The target is pulmonary surfactant-associated protein B from Archelosauria, possibly a single domain of it.

Target sequence: NPALCRMCEVAVKAAESLLNNNMTEEEIVHEMEKVCYMLPHGVLGQCKDFVDSYGKAVVVMLLEATNPEVVCIMLKTTVPLSGV

Starting nanobody, numbered sequentially along the chain: QVQLVESGGGLVQAGGSLRLSCAASGFTSSVWRMEWYRQAPGKEREGPLATISSGHGTRYADSVKGRFTISRDNAKNTVYLQMNSLKPEDTAVYYCNVKQLDDSGRVGSYWGQGTQVTVSA

In silico complex, binder last:
């Protein structure tokens, strides 16, 4: 899903910039949502939906993986799909 | 409380090797990331130079790739930076950083005091 990959990349970049601030996961996710408001109106809803659903997972995966690019690949492989 | 102690810095001739250590205490999380940074006199801190995480992945900055190797000893909560083929440009204070997700859901970020590496021509 190209939209999922793009939103994941935005979320990963936002979260990575926040890891040095001694914040809780909830605080980091909240700040990630603010980055969505910097996006065009057409994708704002998708960004907020993605961060609401996967923001904490992105934070955990960033800590467990060393390469931001692989976080989005790992998320796709670990997120169960309904009806599979 | 997480505490970090770097060691292994020193003076070495160009082409030589050093092994830096970062010993962590008070570290209780299974979700963590450890990184090495450096700061040369009069410059901004450079990094991460090398990263290792609880998922066992490693990553290197282009400036050190092929010359530096990060590794860990989980039994000792210690991360190492093996530095080979050292150049005068590698002269800097080297810092260890640890990030961990604690039981309260906080991502703590902790720094050591640094260890000096000086590479002479």
């Amino acid at each position: 899903n190209p939209a999922l990959c793009r939103m994941c990349e935005v979320a990963v970049k936002a979260a990575e910039s926040l890891l040095n601030n001694n914040m809780t996961e909830e605080e980091i996710v909240h700040e990630m949502e603010k980055v969505c408001y910097m996006l065009p109106h057409g994708v704002l809803g998708q960004c907020k939906d993605f961060v609401d659903s996967y923001g904490k997972a992105v934070v955990v995966m960033l800590l467990e993986a060393t390469n931001p690019e692989v976080v989005c690949i790992m998320l796709k492989t670990t997120v169960p799909l309904s009806g599979v | 409380q997480v505490q970090l102690v770097e060691s292994g810095g020193g003076l070495v001739q160009a082409g030589g090797s050093l092994r830096l250590s970062c010993a962590a205490s008070g570290f209780t999380s299974s979700v963590w990331r450890m990184e090495w940074y450096r700061q040369a006199p009069g410059k901004e801190r450079e990094g991460p130079l090398a990263t290792i995480s609880s998922g066992h992945g490693t990553r290197y900055a282009d400036s050190v790739k092929g010359r530096f190797t990060i590794s860990r000893d989980n039994a000792k909560n210690t991360v190492y930076l093996q530095m080979n083929s050292l150049k005068p440009e590698d002269t800097a204070v080297y810092y260890c950083n640890v990030k961990q997700l604690d039981d309260s859901g906080r991502v703590g970020s902790y720094w050591g005091q640094g260890t000096q590496v000086t590479v002479s021509a």

All structures and binding changes here come from computational prediction, not from laboratory measurement.

The first step puts phenylalanine in place of Leu101 and aspartate in place of Ser109, both in the binder's CDR3. Leu101 packs against target Glu25, while Ser109 hydrogen-bonds to target Asn20 and Asn22. Predicted binding is sharply reduced, and the starting design remains the template. No reliable pose emerges, so the cause is uncertain, though aspartate does lack the hydrogen-bond donor of serine's side chain.

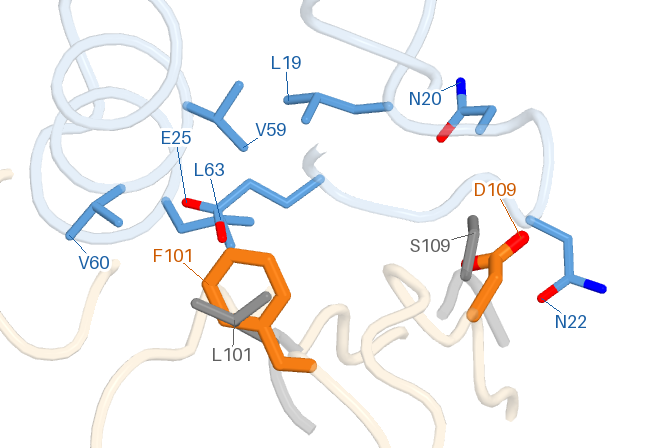
Phenylalanine at 101 and aspartate at 109 near target Asn20, Asn22 and Glu25, with old side chains gray, new ones orange and target residues blue. In every panel, a dashed line is a polar contact in that particular model; only those that persist from model to model count as bonds in the text.

Next come serine in place of Thr51 in CDR2 and asparagine in place of Gly108 in CDR3. Thr51 rests on target Thr66, and Gly108 only grazes target Asn22. This variant ranks better and becomes the template. The new residues make much the same contacts, but binder Arg106 gains a salt bridge to target Glu27, and binder Arg33 trades a hydrogen bond to target Ala65 for packing on Thr66. The benefit may be indirect, and neither substitution can be credited alone.

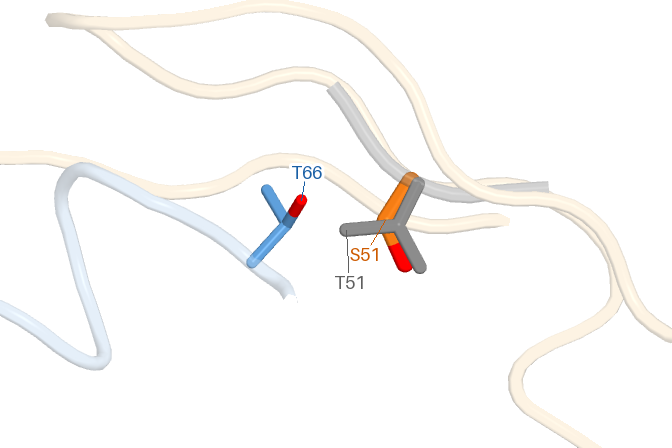
Serine in place of Thr51, beside target Thr66.

Now CDR3 receives glutamate in place of Gln100 and threonine in place of Asp102, where neither old residue touches the target steadily. The result is a predicted gain, and both substitutions are carried forward. The new residues also stay clear of the target. However, the side chains of binder Ser53 and Ser54 now hydrogen-bond to target Glu64, and binder Arg33 shifts from target Thr66 to Ala65, while Ser51 also leaves Thr66. Residues outside the interface can apparently alter how the binder sits.

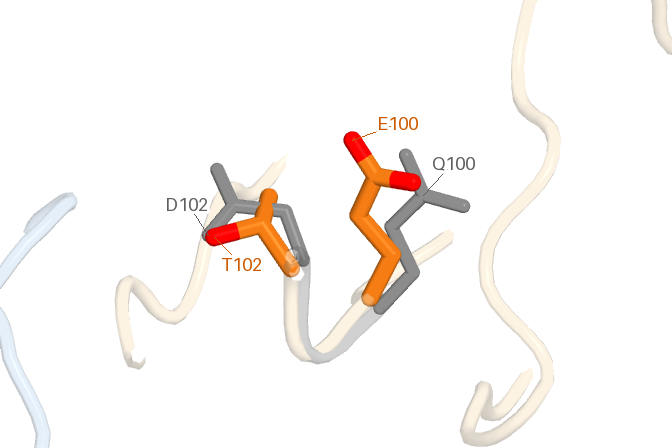
Glutamate at 100 and threonine at 102, with no target residue near enough to draw.

In CDR2, tyrosine goes in place of both Ser51, which now brushes target Ala65, and Ser54, which hydrogen-bonds to target Glu64. The design ranks far worse. Tyr51 only skims target Glu16 and Ala65, Tyr54 finds no steady partner, and binder Gly55 loses its backbone hydrogen bond to Glu64. The rings probably disturb a close polar fit without supplying useful packing.

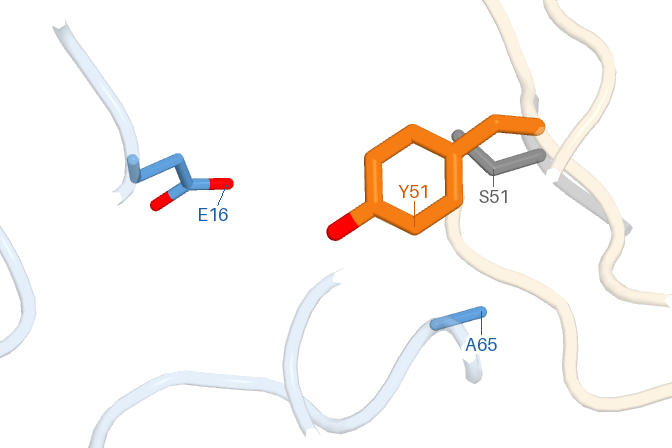
Tyrosine in place of Ser51, with target Glu16 and Ala65.

The following step tries valine in place of Lys99 and glutamate in place of Leu101 in CDR3. The lysine lies against target Leu19, Asn20 and Leu63 and hydrogen-bonds to Asn20, while the leucine contacts target Glu25. A large predicted loss follows, with no dependable pose. Valine cannot form the lysine's hydrogen bond, and glutamate may be repelled by Glu25.

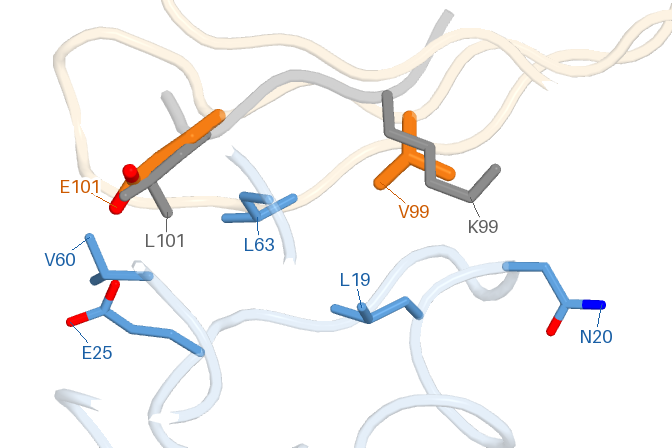
Valine at 99 and glutamate at 101, with target Leu19, Asn20, Glu25 and Leu63.

Back in CDR2, we put histidine in place of Ser53 and asparagine in place of Gly55. Ser53 hydrogen-bonds to the backbone and side chain of target Glu64, which Gly55 engages through its own backbone. This is expected to be a much weaker binder. Its position on the target is unresolved, but larger side chains plausibly prevent so close an approach.

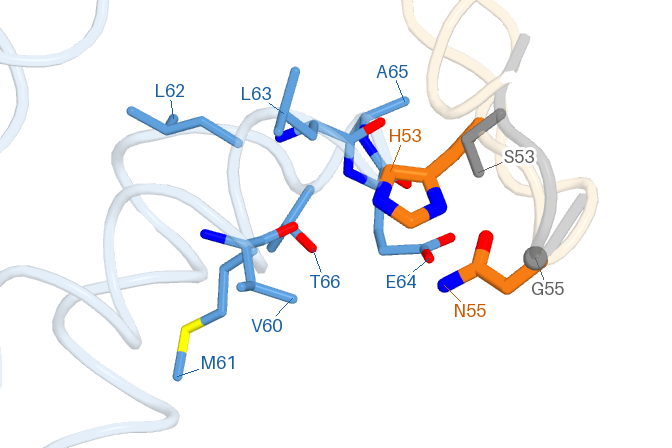
Histidine at 53 and asparagine at 55, overlaid on the template's pose near target Leu63, Glu64 and Ala65.

Another step pairs glycine in place of Ser53, a partner of target Glu64, with aspartate in place of Gly105, whose backbone in CDR3 bonds to that of target Glu25. The pair is predicted to destabilize the complex greatly. Gly53 makes only glancing contact with target residues 63 to 65. Asp105 keeps the backbone bond but brings negative charge close to Glu25. Lost hydrogen bonding and repulsion could each contribute.

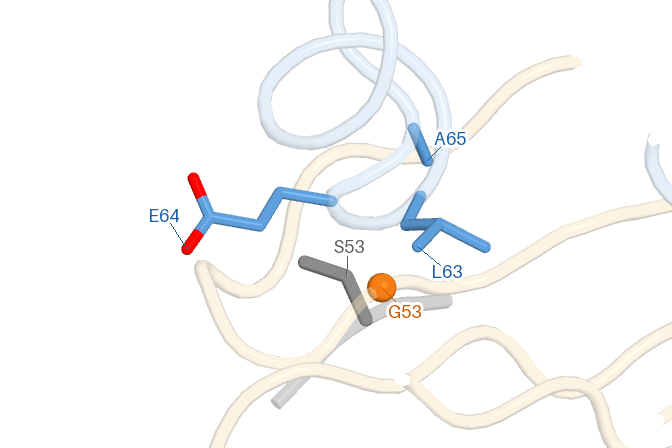
Glycine in place of Ser53, beside target Leu63, Glu64 and Ala65.

At the start of CDR3, threonine goes in place of Asn97, which scarcely reaches target Asn20, and histidine in place of Lys99, which spans target Leu19, Asn20 and Leu63. Predicted binding falls steeply. Thr97 has no steady contact, and His99 retains only packing on Asn20. Binder Val107 also leaves Leu63, and binder Ser109 loses its bond to Asn20. Lysine's long carbon chain and polar tip seem to suit this mixed surface in a way a short ring does not.

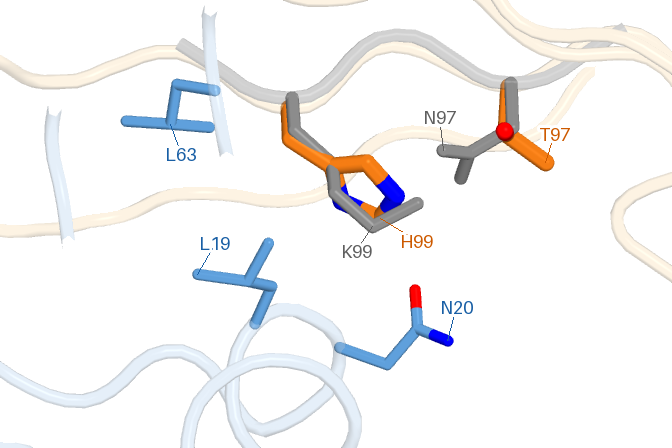
Histidine at 99 and threonine at 97, near target Leu19, Asn20 and Leu63.

Further along CDR3 come leucine in place of Val107 and tyrosine in place of Asn108. Val107 packs against target Leu19, Ile28 and Leu63 and pairs its backbone with Met23, while Asn108 lightly touches target Asn22. The variant ranks far worse. Leu107 keeps the valine's contacts and Tyr108 packs on Asn22, yet binder Arg33 loses its salt bridge to target Glu16, and binder Ser53 its bond to the Glu64 side chain. Added bulk here may shift the other loops.

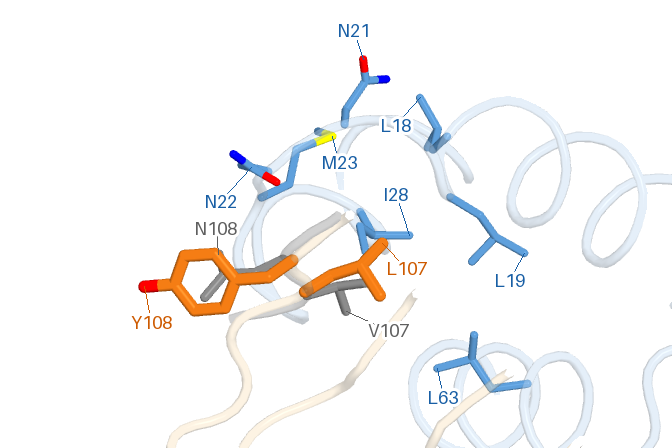
Leucine at 107 and tyrosine at 108, with target Leu19, Asn22, Met23, Ile28 and Leu63.

Consider proline in place of Leu101, which leans on target Glu25, together with glycine in place of Asn108, at the fringe of target Asn22. Predicted binding is greatly reduced, and no trustworthy pose remains. Proline restricts the backbone and glycine loosens it, so CDR3 may change shape. Glycine at 108 was compatible with the starting pose, which casts more suspicion on the proline.

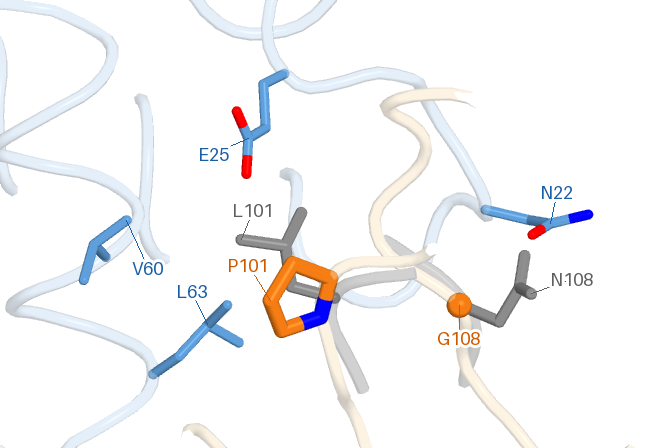
Proline at 101 and glycine at 108, near target Asn22, Glu25 and Leu63.

The next substitutions are arginine in place of Ser51, marginally in contact with target Ala65, and serine in place of Gly105, the backbone partner of target Glu25. The predicted loss is large. Arg51 forms a salt bridge with target Glu16, and Ser105 adds a hydrogen bond to Glu25, but binder Ser53 and Ser54 lose their bonds to the side chain of target Glu64. Attractive new contacts apparently fail to repay the disruption of existing ones.

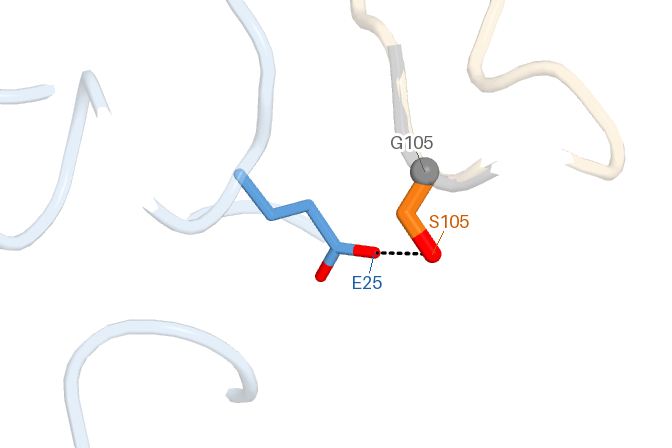
Serine in place of Gly105, beside target Glu25.

We then put aspartate in place of Ser54 and lysine in place of Gly105, residues that hydrogen-bond to target Glu64 and Glu25, respectively. A much weaker binder is expected, and the prediction settles on no clear pose. Aspartate probably repels Glu64. Lysine might seem a match for Glu25, but any benefit from its charge is not enough to rescue this pair.

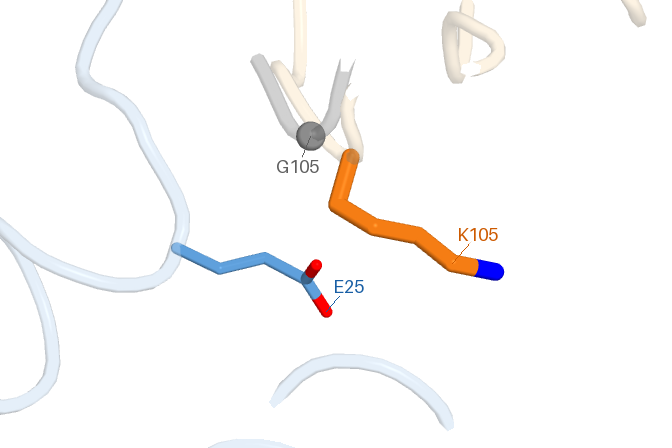
Lysine in place of Gly105, overlaid on the template's pose beside target Glu25.

Within CDR3, arginine goes in place of Gly105 and serine in place of Arg106. The old residues bond to the backbone of target Glu25 and Asn22, respectively. This design ranks far below the template and cannot be placed reliably. Serine may be too short to reach Asn22. Position 105 may also need glycine's small size or flexibility, since acidic, neutral and basic replacements have all accompanied losses.

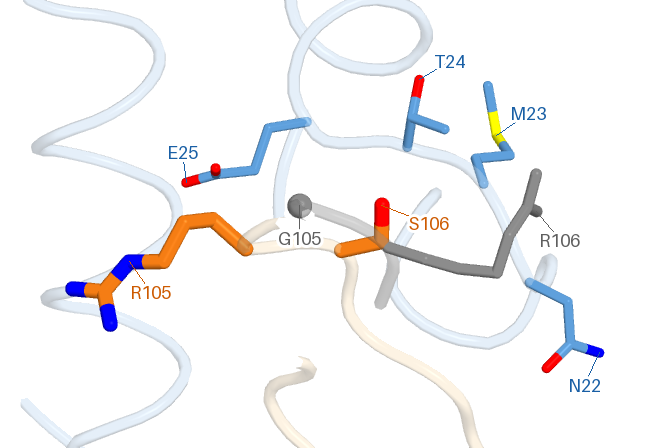
Arginine at 105 and serine at 106, overlaid on the template's pose along target Asn22 to Glu25.

Returning to CDR2, we try leucine in place of Ser53 and aspartate in place of Ser54, whose hydroxyls both engage target Glu64. The substitutions are predicted to destabilize the complex severely, and the pose is left undefined. Neither new side chain normally donates a hydrogen bond, so the glutamate probably loses its partners while gaining a like-charged neighbor.

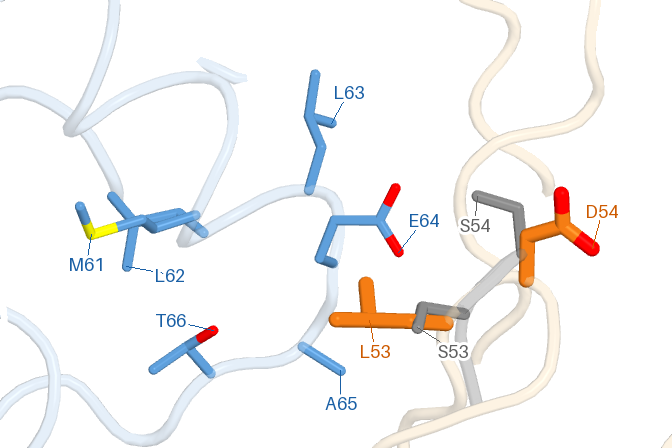
Leucine at 53 and aspartate at 54, overlaid on the template's pose near target Leu63, Glu64 and Ala65.

Next is tryptophan in place of Ser51, at the edge of target Ala65, with threonine in place of Ser54, bonded to target Glu64. Predicted binding drops sharply. Trp51 packs on target Thr66 and bonds to its backbone, but Thr54 merely grazes target Leu63, and binder Ser53 and Gly55 each lose hydrogen bonding to Glu64. The large ring may push CDR2 out of position, although threonine's extra methyl group could also interfere.

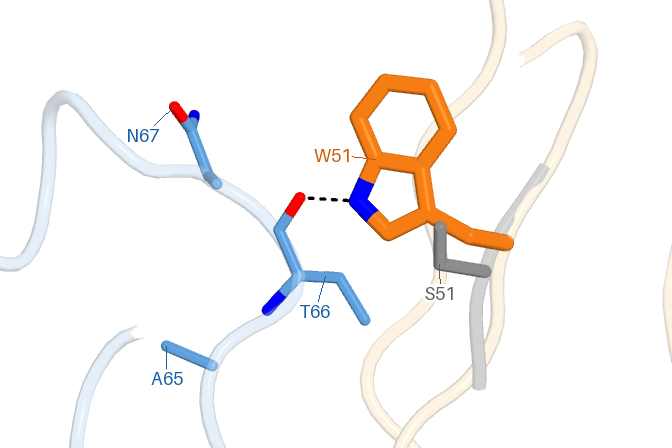
Tryptophan in place of Ser51, with target Ala65, Thr66 and Asn67.

The same positions now receive arginine in place of Ser51 and leucine in place of Ser54, giving up a faint contact with target Ala65 and the hydroxyl that meets Glu64. The variant ranks far worse and yields no credible pose. Leucine cannot replace that hydroxyl, and arginine may crowd the loop, as tyrosine and tryptophan may have done at 51.

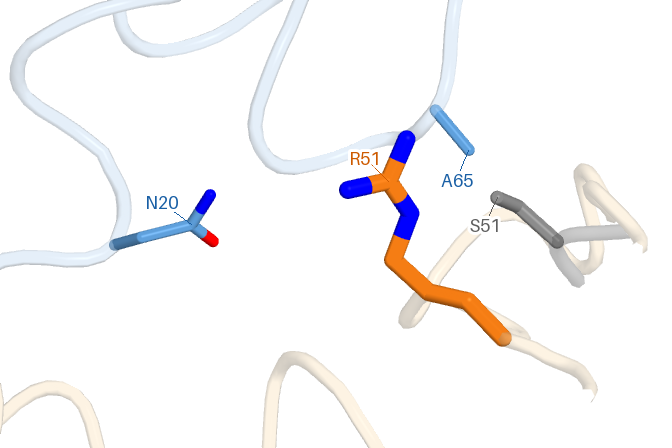
Arginine in place of Ser51, with target Asn20 and Ala65.

Another step puts tryptophan in place of Val31, a CDR1 residue resting on target Leu63, and tyrosine in place of Ser53, which holds target Glu64. The outcome is a large predicted loss. Trp31 packs on target Val60 and Glu64, and Tyr53 spreads across target residues 62 to 66 and Pro68. However, the hydrogen bonds to Glu64 from binder positions 53, 54 and 55 disappear. Broader packing seems a poor exchange for those bonds.

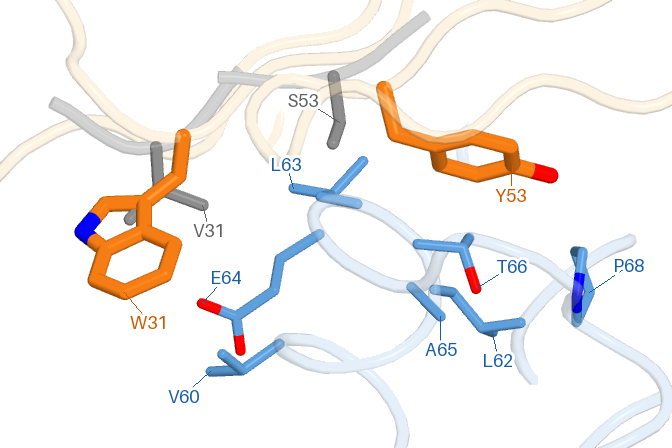
Tyrosine at 53 and tryptophan at 31, with target Val60, Leu63, Glu64, Thr66 and Pro68.

In CDR3, glutamine goes in place of Glu100 and threonine in place of Ser104, where neither old residue has a steady target contact. Predicted binding is reduced, though less drastically. The new residues make no steady contact either. Binder Ser53 and Ser54 lose their bonds to the side chain of target Glu64, and binder Arg33 returns to target Thr66. This reverses changes seen when Glu100 arrived, suggesting an indirect role for it, although neither step isolates that substitution.

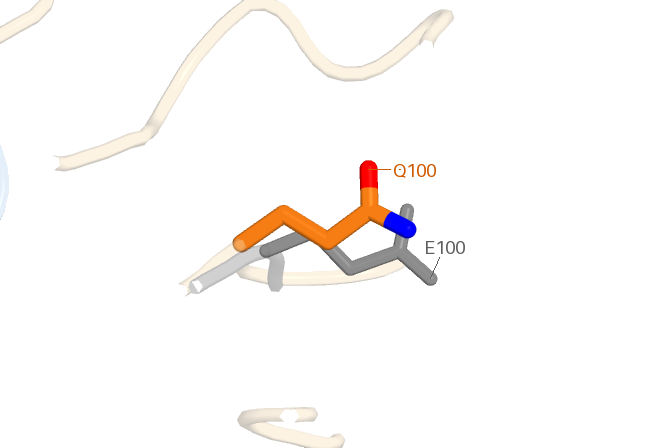
Glutamine in place of Glu100, with no target residue close enough to show.

We also try valine in place of Lys99 and isoleucine in place of Val107. Both old residues pack on target Leu19 and Leu63, with Lys99 also bonding to Asn20 and Val107 reaching Ile28. This is expected to be a far weaker binder. Val99 keeps the leucine contacts but loses Asn20, while Ile107 keeps its backbone bond to target Met23 but leaves Ile28 and Leu63. Binder Arg33 also loses its bonds to target Glu16 and Leu62. Hydrophobic character alone appears insufficient without the matching shape and polar tip.

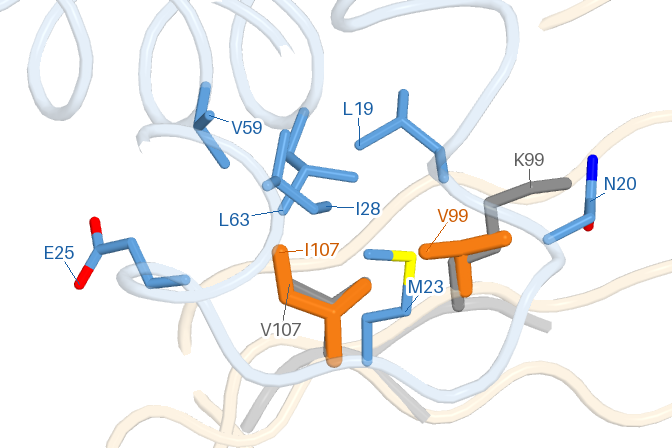
Isoleucine at 107 and valine at 99, with target Leu19, Asn20, Met23, Ile28 and Leu63.

The best design is the template from the third step, carrying Ser51, Glu100, Thr102 and Asn108. It ranks far better than the starting nanobody, and its interface is predicted with moderate confidence.

Final sequence: QVQLVESGGGLVQAGGSLRLSCAASGFTSSVWRMEWYRQAPGKEREGPLASISSGHGTRYADSVKGRFTISRDNAKNTVYLQMNSLKPEDTAVYYCNVKELTDSGRVNSYWGQGTQVTVSA

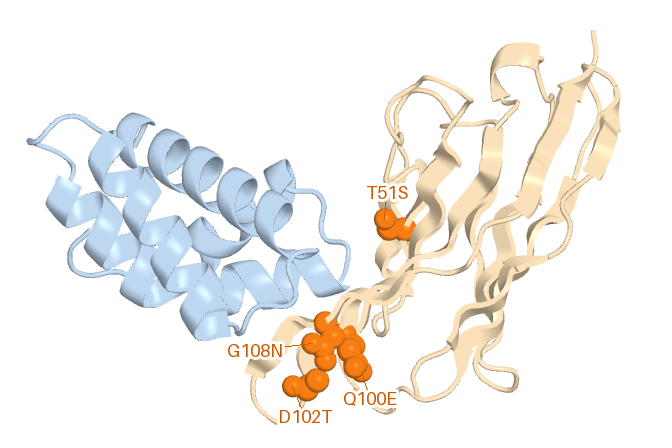
The final complex, with the target pale blue, the binder pale orange and side chains that differ from the start as orange spheres.

The predictions favor a binder that covers the target's helical Leu19, Ile28 and Leu63 with modest hydrophobic groups, here Val31, Val107 and the carbon chain of Lys99. Along the target's neighboring loop and the helix beyond, they favor hydrogen bonds: Lys99 and Ser109 to Asn20, Arg106 and Ser109 to Asn22, and the backbones of Val107 and Gly105 to Met23 and Glu25, with Leu101 packed against Glu25. Target Glu64 appears to want small hydrogen-bond donors, supplied by Ser53, Ser54 and the backbone of Gly55, while target Glu16 pairs with the positive charges of Arg33 and Arg59.

The predictions disfavor bulk at binder positions 51, 53 and 54, acidic side chains facing target Glu25 or Glu64, and replacement of Lys99, Leu101, Gly105 or Val107. Because all substitutions came in pairs, these preferences for single positions remain inferences. The predicted gains came from modest changes at the margins of the interface or outside it, which left its central residues in place.